# Substitutions in a nanobody directed at a Diabrotica multidrug resistance-associated protein

The target was multidrug resistance-associated protein 4-like from Diabrotica.

Target sequence, possibly a single domain: MRFANFTLITIAHRLQTIMQTDKVLLMDNGYLVECDHPYRLILKRGKFYDLVQQTGDATAAHLEDMAYKHFTQHHS

Starting nanobody sequence, numbered sequentially: EVQLVESGGGLVQPGGSLRLSCAASGIPLEYSIMSWVRQAPGKGLEWIGRIEVFGSTYYNPSLESLVTISRDNSKNTLYLQMNSLRAEDTATYYCARTRVLGKRDDPVGQPDVWGQGTTVTVSS

Predicted complex (target, then binder):
Amino acid sequence: MRFANFTLITIAHRLQTIMQTDKVLLMDNGYLVECDHPYRLILKRGKFYDLVQQTGDATAAHLEDMAYKHFTQHHS
Amino acid sequence: EVQLVESGGGLVQPGGSLRLSCAASGIPLEYSIMSWVRQAPGKGLEWIGRIEVFGSTYYNPSLESLVTISRDNSKNTLYLQMNSLRAEDTATYYCARTRVLGKRDDPVGQPDVWGQGTTVTVSS
Repeated sequence: MRFANFTLITIAHRLQTIMQTDKVLLMDNGYLVECDHPYRLILKRGKFYDLVQQTGDATAAHLEDMAYKHFTQHHS
Repeated sequence: EVQLVESGGGLVQPGGSLRLSCAASGIPLEYSIMSWVRQAPGKGLEWIGRIEVFGSTYYNPSLESLVTISRDNSKNTLYLQMNSLRAEDTATYYCARTRVLGKRDDPVGQPDVWGQGTTVTVSS
């Protein structure tokens, strides 16, 4: 399957909202792959990390900052 | 918001050892990626190494045998242990928080908070 860039533009808009939640459920082909706070998922450099990184350098940095701020405000 | 304050610098003789500290406020270091960087007089920035959230450390290969990065989460303090110091290790030493995303394969990463630095002078 290709055209990840088209899907990523749509997902990036949703990712801004997701970064401000306590827990993300990442599904792949109907299976739960990852489930944790978005900032912790980014730190693990798994599939969620890969998805966020594919939005492009500037967008990814912004999304990380959003997840980080939410995490430190609600979990520190 | 986030503040980093380095300390422990000073004058040390060649062959000596020194431990630098970086006290953090406004952020738990336990959940941050932290780096040490130095700048010798008249030179550019040189990356020393980093510590990841889960504790793995990565070092500049040219410095790896001389330095150790550690962290005490209960004191919210980052450390740099330096051994067998030489005159060329004279520099201002900075700690910094770095981002995970945004720029690939940059060993310094994307620092978004810097300390003011602490100066180490290695002299006879």

All structures and changes in binding were predicted by a model, and none was measured experimentally.

## 1. Ile27Phe and Val100Pro

The mutant carrying Ile27Phe and Val100Pro ranked worse than the starting sequence. Binder Val100, in CDR3, had packed against target Ile42, Arg45, Tyr49 and Glu64, with a backbone hydrogen bond to Glu64. Proline lacks an amide hydrogen and may have broken that bond, but the mutant could not be placed reliably and neither substitution was isolated.

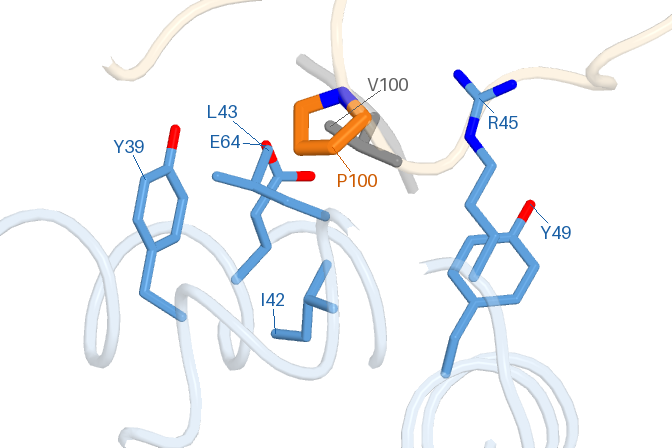
Val100Pro near target Ile42, Arg45, Tyr49 and Glu64, with the old side chain gray, the new one orange and target residues blue. Here and below, any dashes link polar atoms that lie close in one sampled model; only those that persist from model to model count as bonds in the text.

## 2. Phe54Leu and Gly102Arg

Phe54Leu with Gly102Arg also ranked worse, leaving the parent sequence unchanged. Binder Phe54 had rested on target Leu43, while Gly102 grazed target Gln53, Asp57, Ala60 and Ala61. Reduced packing or crowding by arginine could have contributed, although no dependable complex emerged.

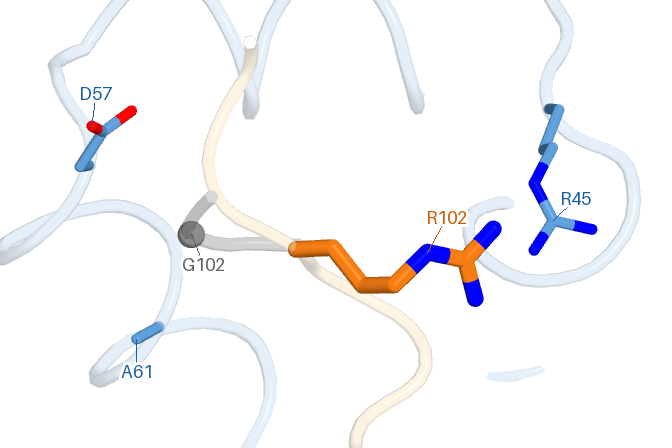
Gly102Arg overlaid on the parent pose, near target Arg45, Asp57 and Ala61.

## 3. Ser32Thr and Ile33Trp

Ser32Thr and Ile33Trp, both in CDR1, made binding more likely by the model, and this mutant became the parent sequence. Where serine had only brushed target Tyr39 and Tyr68, Thr32 hydrogen-bonded to Tyr68. Trp33 lay against target Arg45, whereas isoleucine had contacted Leu43; a broad indole ring generally suits arginine's flat, charged group.

Elsewhere, binder Glu52 lost its salt bridge to target Arg45, Val100 gained a backbone hydrogen bond to that residue, and binder Arg104 settled against target Arg45 and Tyr49. Neither substitution could be credited alone.

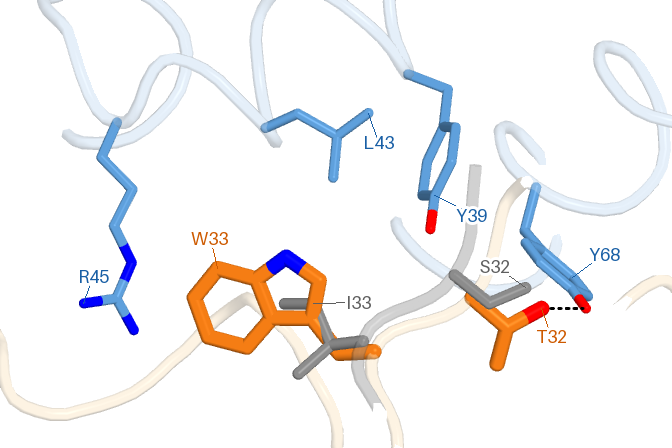
Ser32Thr and Ile33Trp with target Tyr39, Leu43, Arg45 and Tyr68.

## 4. Arg97Gln and Arg104Tyr

Combining Arg97Gln with Arg104Tyr gave a mutant that ranked far worse than the new parent sequence. Binder Arg104 had formed a salt bridge with target Asp50 and a hydrogen bond to the Arg45 backbone, while binder Arg97 lightly touched target Asp65 and Tyr68. Removing positive charges near two aspartates was a possible cause, but the mutant's placement was uncertain.

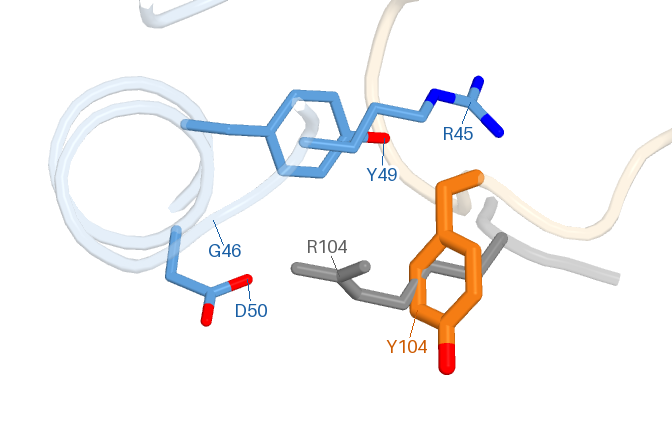
Arg104Tyr overlaid on the parent pose, near target Arg45, Tyr49 and Asp50.

## 5. Thr32Tyr and Arg97Glu

With Thr32Tyr and Arg97Glu, the nanobody was far less likely to bind according to the model, which found no convincing arrangement. A large ring replaced the threonine that had bonded to target Tyr68, and a negative charge was introduced near target Asp65. Crowding, repulsion or both may have been responsible.

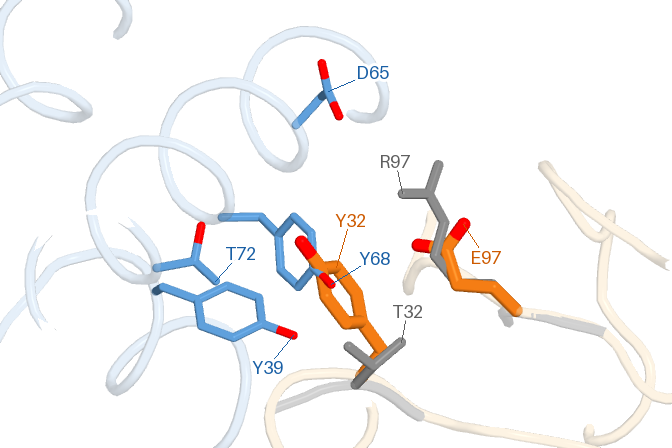
Thr32Tyr and Arg97Glu overlaid on the parent pose, near target Tyr39, Asp65 and Tyr68.

## 6. Trp33Tyr

Trp33Tyr alone ranked far worse. The tryptophan had packed against target Arg45, and with tyrosine the complex was no longer well defined. Aromatic character was apparently insufficient, suggesting that the size or shape of the indole mattered.

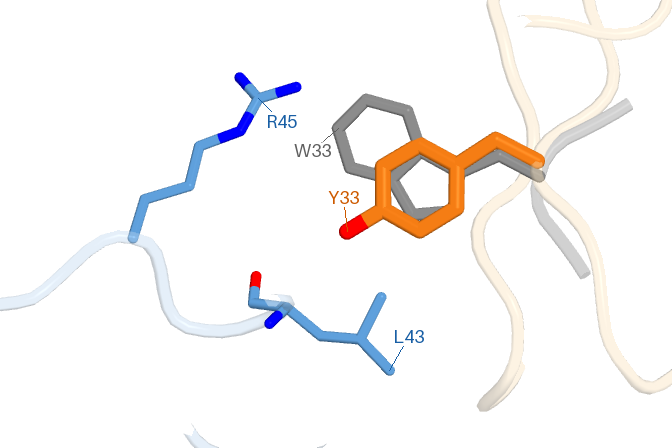
Trp33Tyr beside target Leu43 and Arg45.

## 7. Arg104Tyr

On its own, Arg104Tyr made predicted binding far less likely, so it did not need Arg97Gln to do harm. Tyrosine could not reproduce the salt bridge to target Asp50, and its ring may have fitted poorly beside target Arg45 and Tyr49. Without a reliable structure, lost contacts could not be distinguished from poor fit.

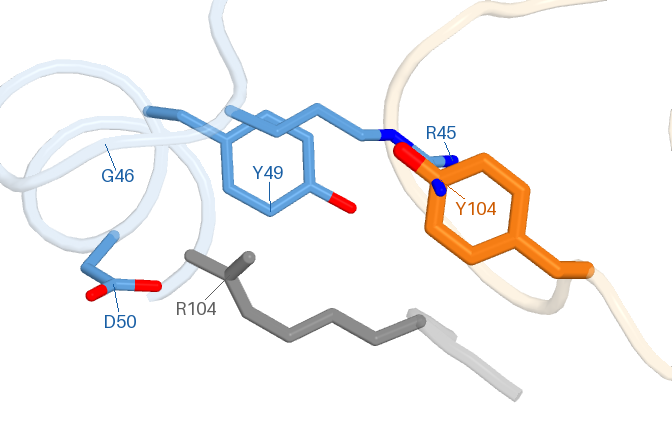
Arg104Tyr superimposed on the parent pose, with target Arg45, Gly46, Tyr49 and Asp50.

## 8. Tyr31Lys and Gly102Asp

The pair Tyr31Lys and Gly102Asp ranked far worse. Binder Tyr31 had lain against target Phe71 and His75 and made a backbone hydrogen bond to Tyr39; binder Gly102 had made backbone bonds to target Tyr49 and Gln53. The new contacts were unresolved, but lysine probably sacrificed aromatic packing, and aspartate may have strained the loop or repelled target Asp50.

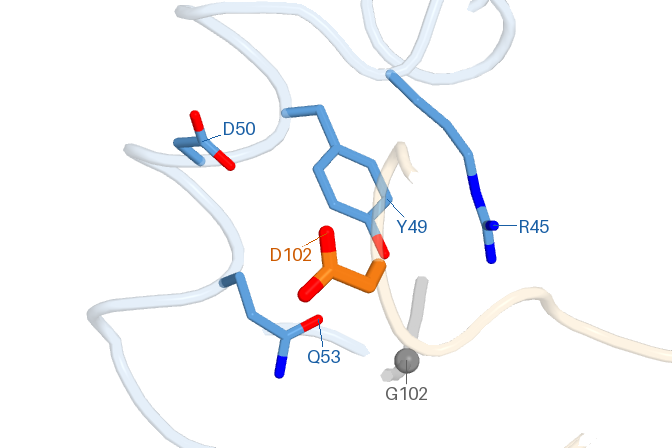
Gly102Asp overlaid on the parent pose, near target Tyr49, Asp50 and Gln53.

## 9. Ile27Phe and Arg104Lys

Ile27Phe together with Arg104Lys left the nanobody much less likely to bind in the model, with no clear binding geometry. Lysine kept the charge suited to target Asp50, though it lacked the flat group of the arginine that had lain by target Arg45 and Tyr49. The loss could equally have come from binder position 27.

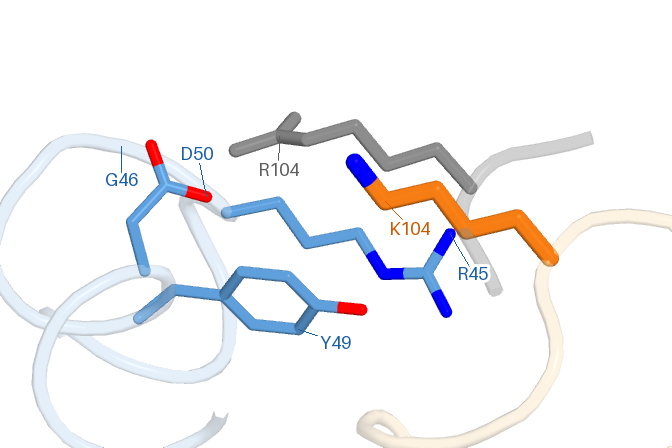
Arg104Lys overlaid on the parent pose, near target Arg45, Tyr49 and Asp50.

## 10. Thr32Trp

The single substitution Thr32Trp ranked far worse and yielded no trustworthy complex. It removed the small hydroxyl-bearing residue that had bonded to target Tyr68. Like the Thr32Tyr double mutant, it suggested limited room for a ring here.

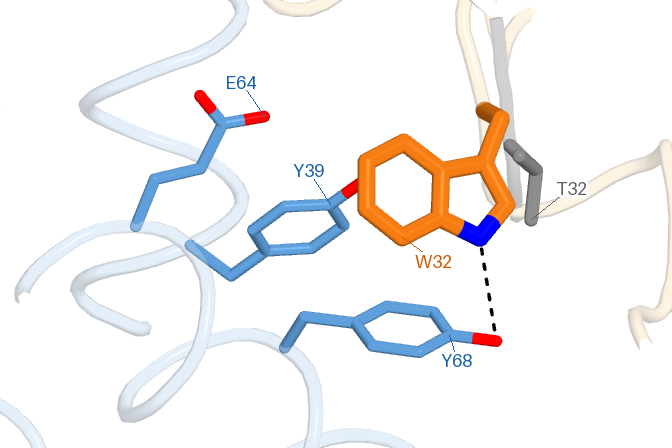
Thr32Trp among target Tyr39, Glu64 and Tyr68.

## 11. Ile27Phe

Tested alone, Ile27Phe ranked far worse. Binder Ile27 had only skimmed target Tyr68 and the mutant could not be positioned, so contacts did not explain the result. This substitution could have accounted for the ninth mutant's outcome, leaving the effect of Arg104Lys unknown.

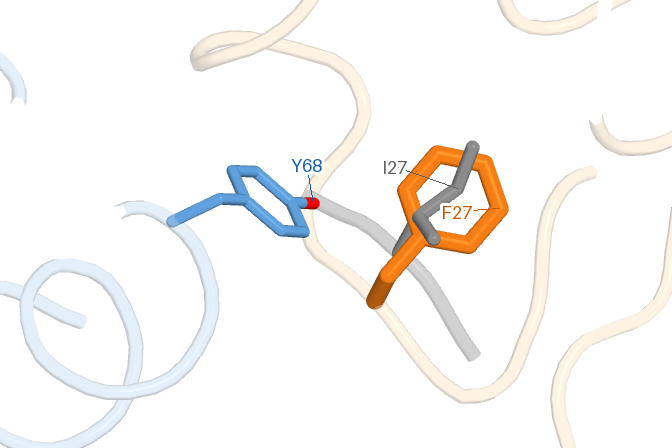
Ile27Phe beside target Tyr68.

## 12. Trp33Tyr and Arg99Tyr

When Trp33Tyr was paired with Arg99Tyr, modelled binding was far less likely. Binder Trp33 had contacted target Arg45, and binder Arg99 target Ala61; no credible interface replaced these contacts. Because Trp33Tyr was already damaging alone, little could be inferred about position 99.

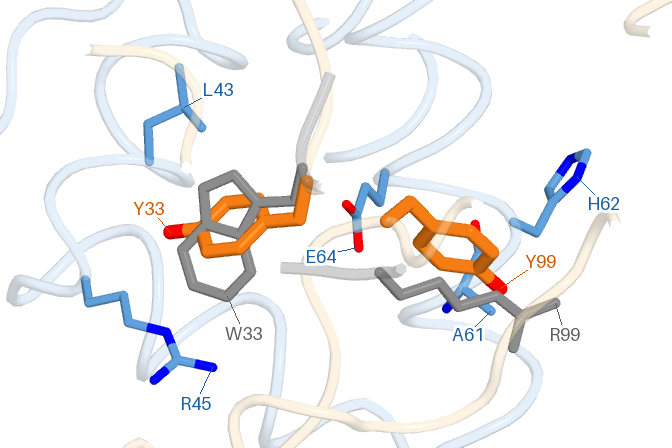
Trp33Tyr and Arg99Tyr overlaid on the parent pose, near target Arg45, Ala61 and Glu64.

## 13. Arg99Ile and Arg104Glu

The Arg99Ile and Arg104Glu mutant ranked far worse, and its orientation was unsettled. Isoleucine shortened the side chain that had reached target Ala61. Glutamate reversed the charge facing target Asp50, plausibly turning attraction into repulsion, although the two effects were not separated.

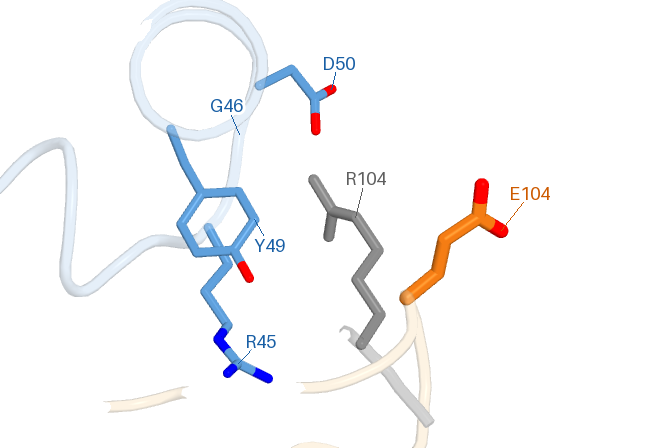
Arg104Glu overlaid on the parent pose, near target Arg45, Tyr49 and Asp50.

## 14. Phe54Asp and Arg104Pro

Phe54Asp with Arg104Pro ranked better, and both were carried forward. Binder position 54 had no persistent target contact in either the parent sequence or the mutant. Pro104 gave up the contacts with target Arg45, Tyr49 and Asp50, showing that they were dispensable in this combination.

Binder Arg97 gained a salt bridge to target Asp65, and both it and Thr32 now packed against target Tyr68. Meanwhile, binder Tyr31 lost target His75, and Gly102 lost its bond to target Tyr49. Proline may have reshaped CDR3 favorably, but Asp54 could also have contributed.

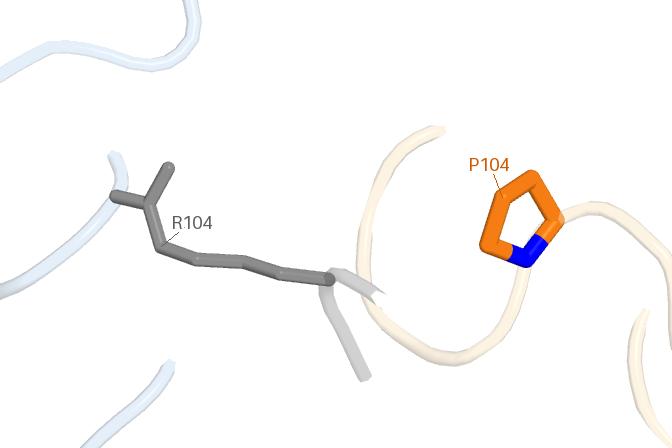
Arg104Pro with the previous binder overlaid on the new pose and no target residue close enough to draw.

## 15. Trp33Leu and Gly102Arg

Trp33Leu and Gly102Arg lowered the predicted likelihood of binding relative to the updated parent sequence. Trp33 had packed against target Leu43 and Arg45, whereas leucine only grazed Tyr39 and Arg45. Binder Arg102 kept the backbone bond to target Gln53 and added one to Tyr49, but brought a positive charge close to target Arg45.

Binder Glu52 regained its salt bridge to that arginine, while Arg97 lost its packing against target Tyr68. Poorer packing and repulsion apparently outweighed the added bonds.

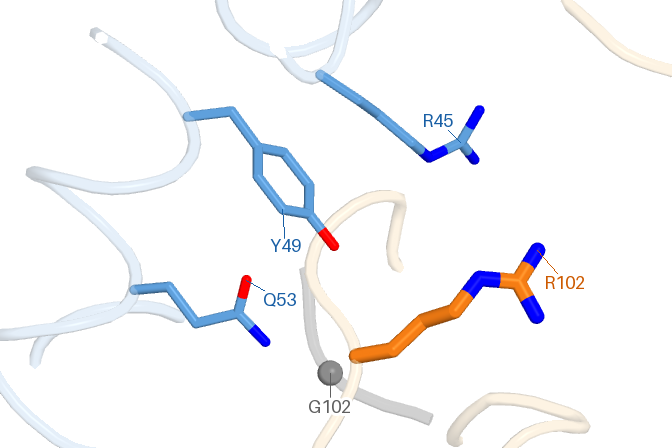
Gly102Arg with target Arg45, Tyr49 and Gln53.

## 16. Pro28Leu and Tyr31Val

The mutant bearing Pro28Leu and Tyr31Val ranked far worse and could not be placed with confidence. Binder Pro28 had rested on target Thr72, and Tyr31 on target Phe71. Losing proline's rigidity or tyrosine's aromatic surface may have unsettled CDR1 against this helix.

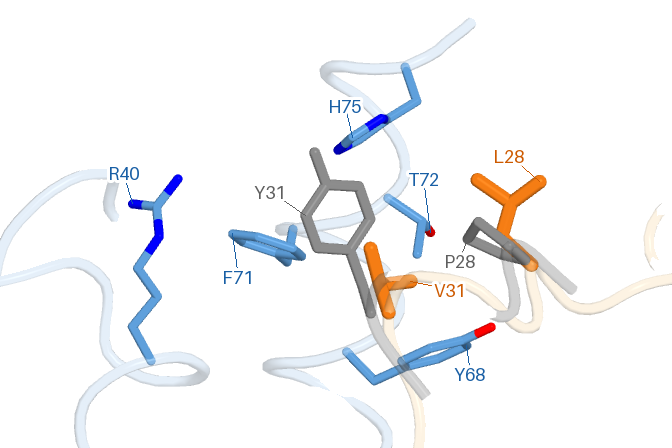
Pro28Leu and Tyr31Val near target Phe71, Thr72 and His75.

## 17. Pro111Leu

Pro111Leu ranked better and entered the parent sequence. Neither residue at this CDR3 position made lasting contact with the target, so contacts did not explain the gain. An indirect effect on loop conformation was possible.

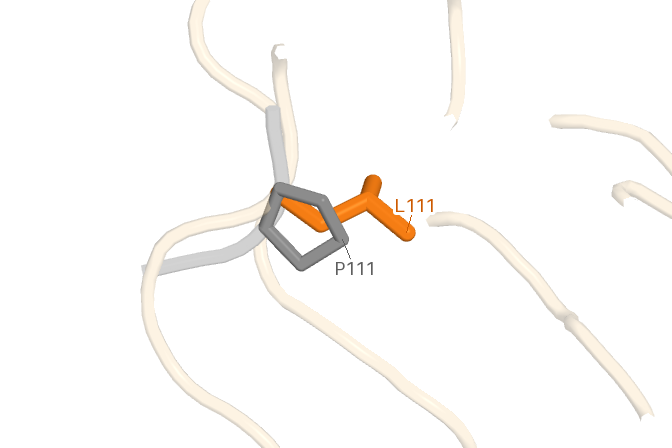
Pro111Leu, with no target residue close enough to draw.

## 18. Thr32Trp and Arg99Tyr

Introducing Thr32Trp and Arg99Tyr made binding far less likely by the model. Binder Thr32 had both bonded to and packed against target Tyr68, while Arg99 lay along target Ala61 and Glu64. No dependable structure resulted, and bulk at position 32, harmful earlier, may have been sufficient cause.

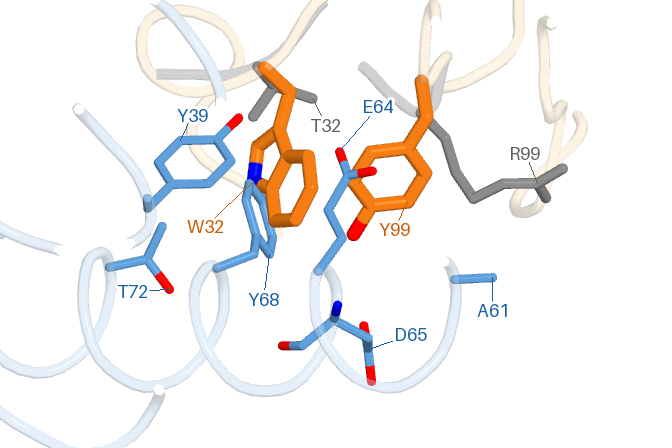
Thr32Trp and Arg99Tyr overlaid on the parent pose, near target Ala61, Glu64 and Tyr68.

## 19. Arg97Lys and Arg99Ala

Arg97Lys combined with Arg99Ala ranked far worse. Lysine retained the charge but may not have matched arginine's simultaneous contacts with target Asp65 and Tyr68. Alanine removed most of the side chain that had met target Ala61 and Glu64. The complex was poorly defined, and either substitution could have been responsible.

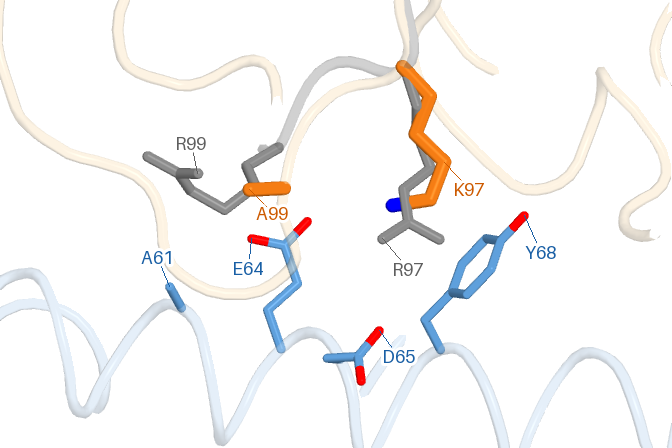
Arg97Lys and Arg99Ala overlaid on the parent pose, near target Ala61, Glu64, Asp65 and Tyr68.

## The highest-ranked design and the target's preferences

The seventeenth mutant, carrying Ser32Thr, Ile33Trp, Phe54Asp, Arg104Pro and Pro111Leu, was the best overall. It ranked far better than the starting nanobody, and its interface was predicted with moderate confidence.

Final sequence: EVQLVESGGGLVQPGGSLRLSCAASGIPLEYTWMSWVRQAPGKGLEWIGRIEVDGSTYYNPSLESLVTISRDNSKNTLYLQMNSLRAEDTATYYCARTRVLGKPDDPVGQLDVWGQGTTVTVSS

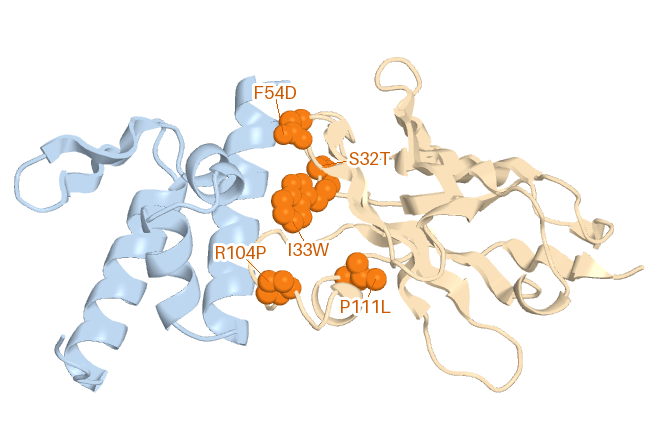
The final complex, with the target pale blue, the binder pale orange and side chains differing from the start as orange spheres.

The predictions favored a binder that engaged this largely helical site through CDR3 and CDR1. Hydrophobic Val100 and Leu101 covered the patch around target Ile42 and Tyr49 and made backbone bonds to Glu64, with binder Val53 against target Leu43. Long, positive side chains were favored at binder positions 97, facing target Asp65 and Tyr68, and 99, facing target Ala61 and Glu64, as was glycine at 102. These positions were never varied singly, so their individual requirements remained tentative.

In CDR1, the favored arrangement placed Pro28 on target Thr72, aromatic Tyr31 on target Phe71, small, hydroxyl-bearing Thr32 on target Tyr68, and Trp33 on target Arg45. Asp54 with Pro104, and then Leu111, improved the ranking without persistent contacts. The predictions argued most directly against phenylalanine at binder position 27, tryptophan at 32 and tyrosine at 33 or 104. On the weaker evidence of paired substitutions, they also disfavored proline at 100, charged residues at 102, and acidic residues facing target Asp50 or Asp65.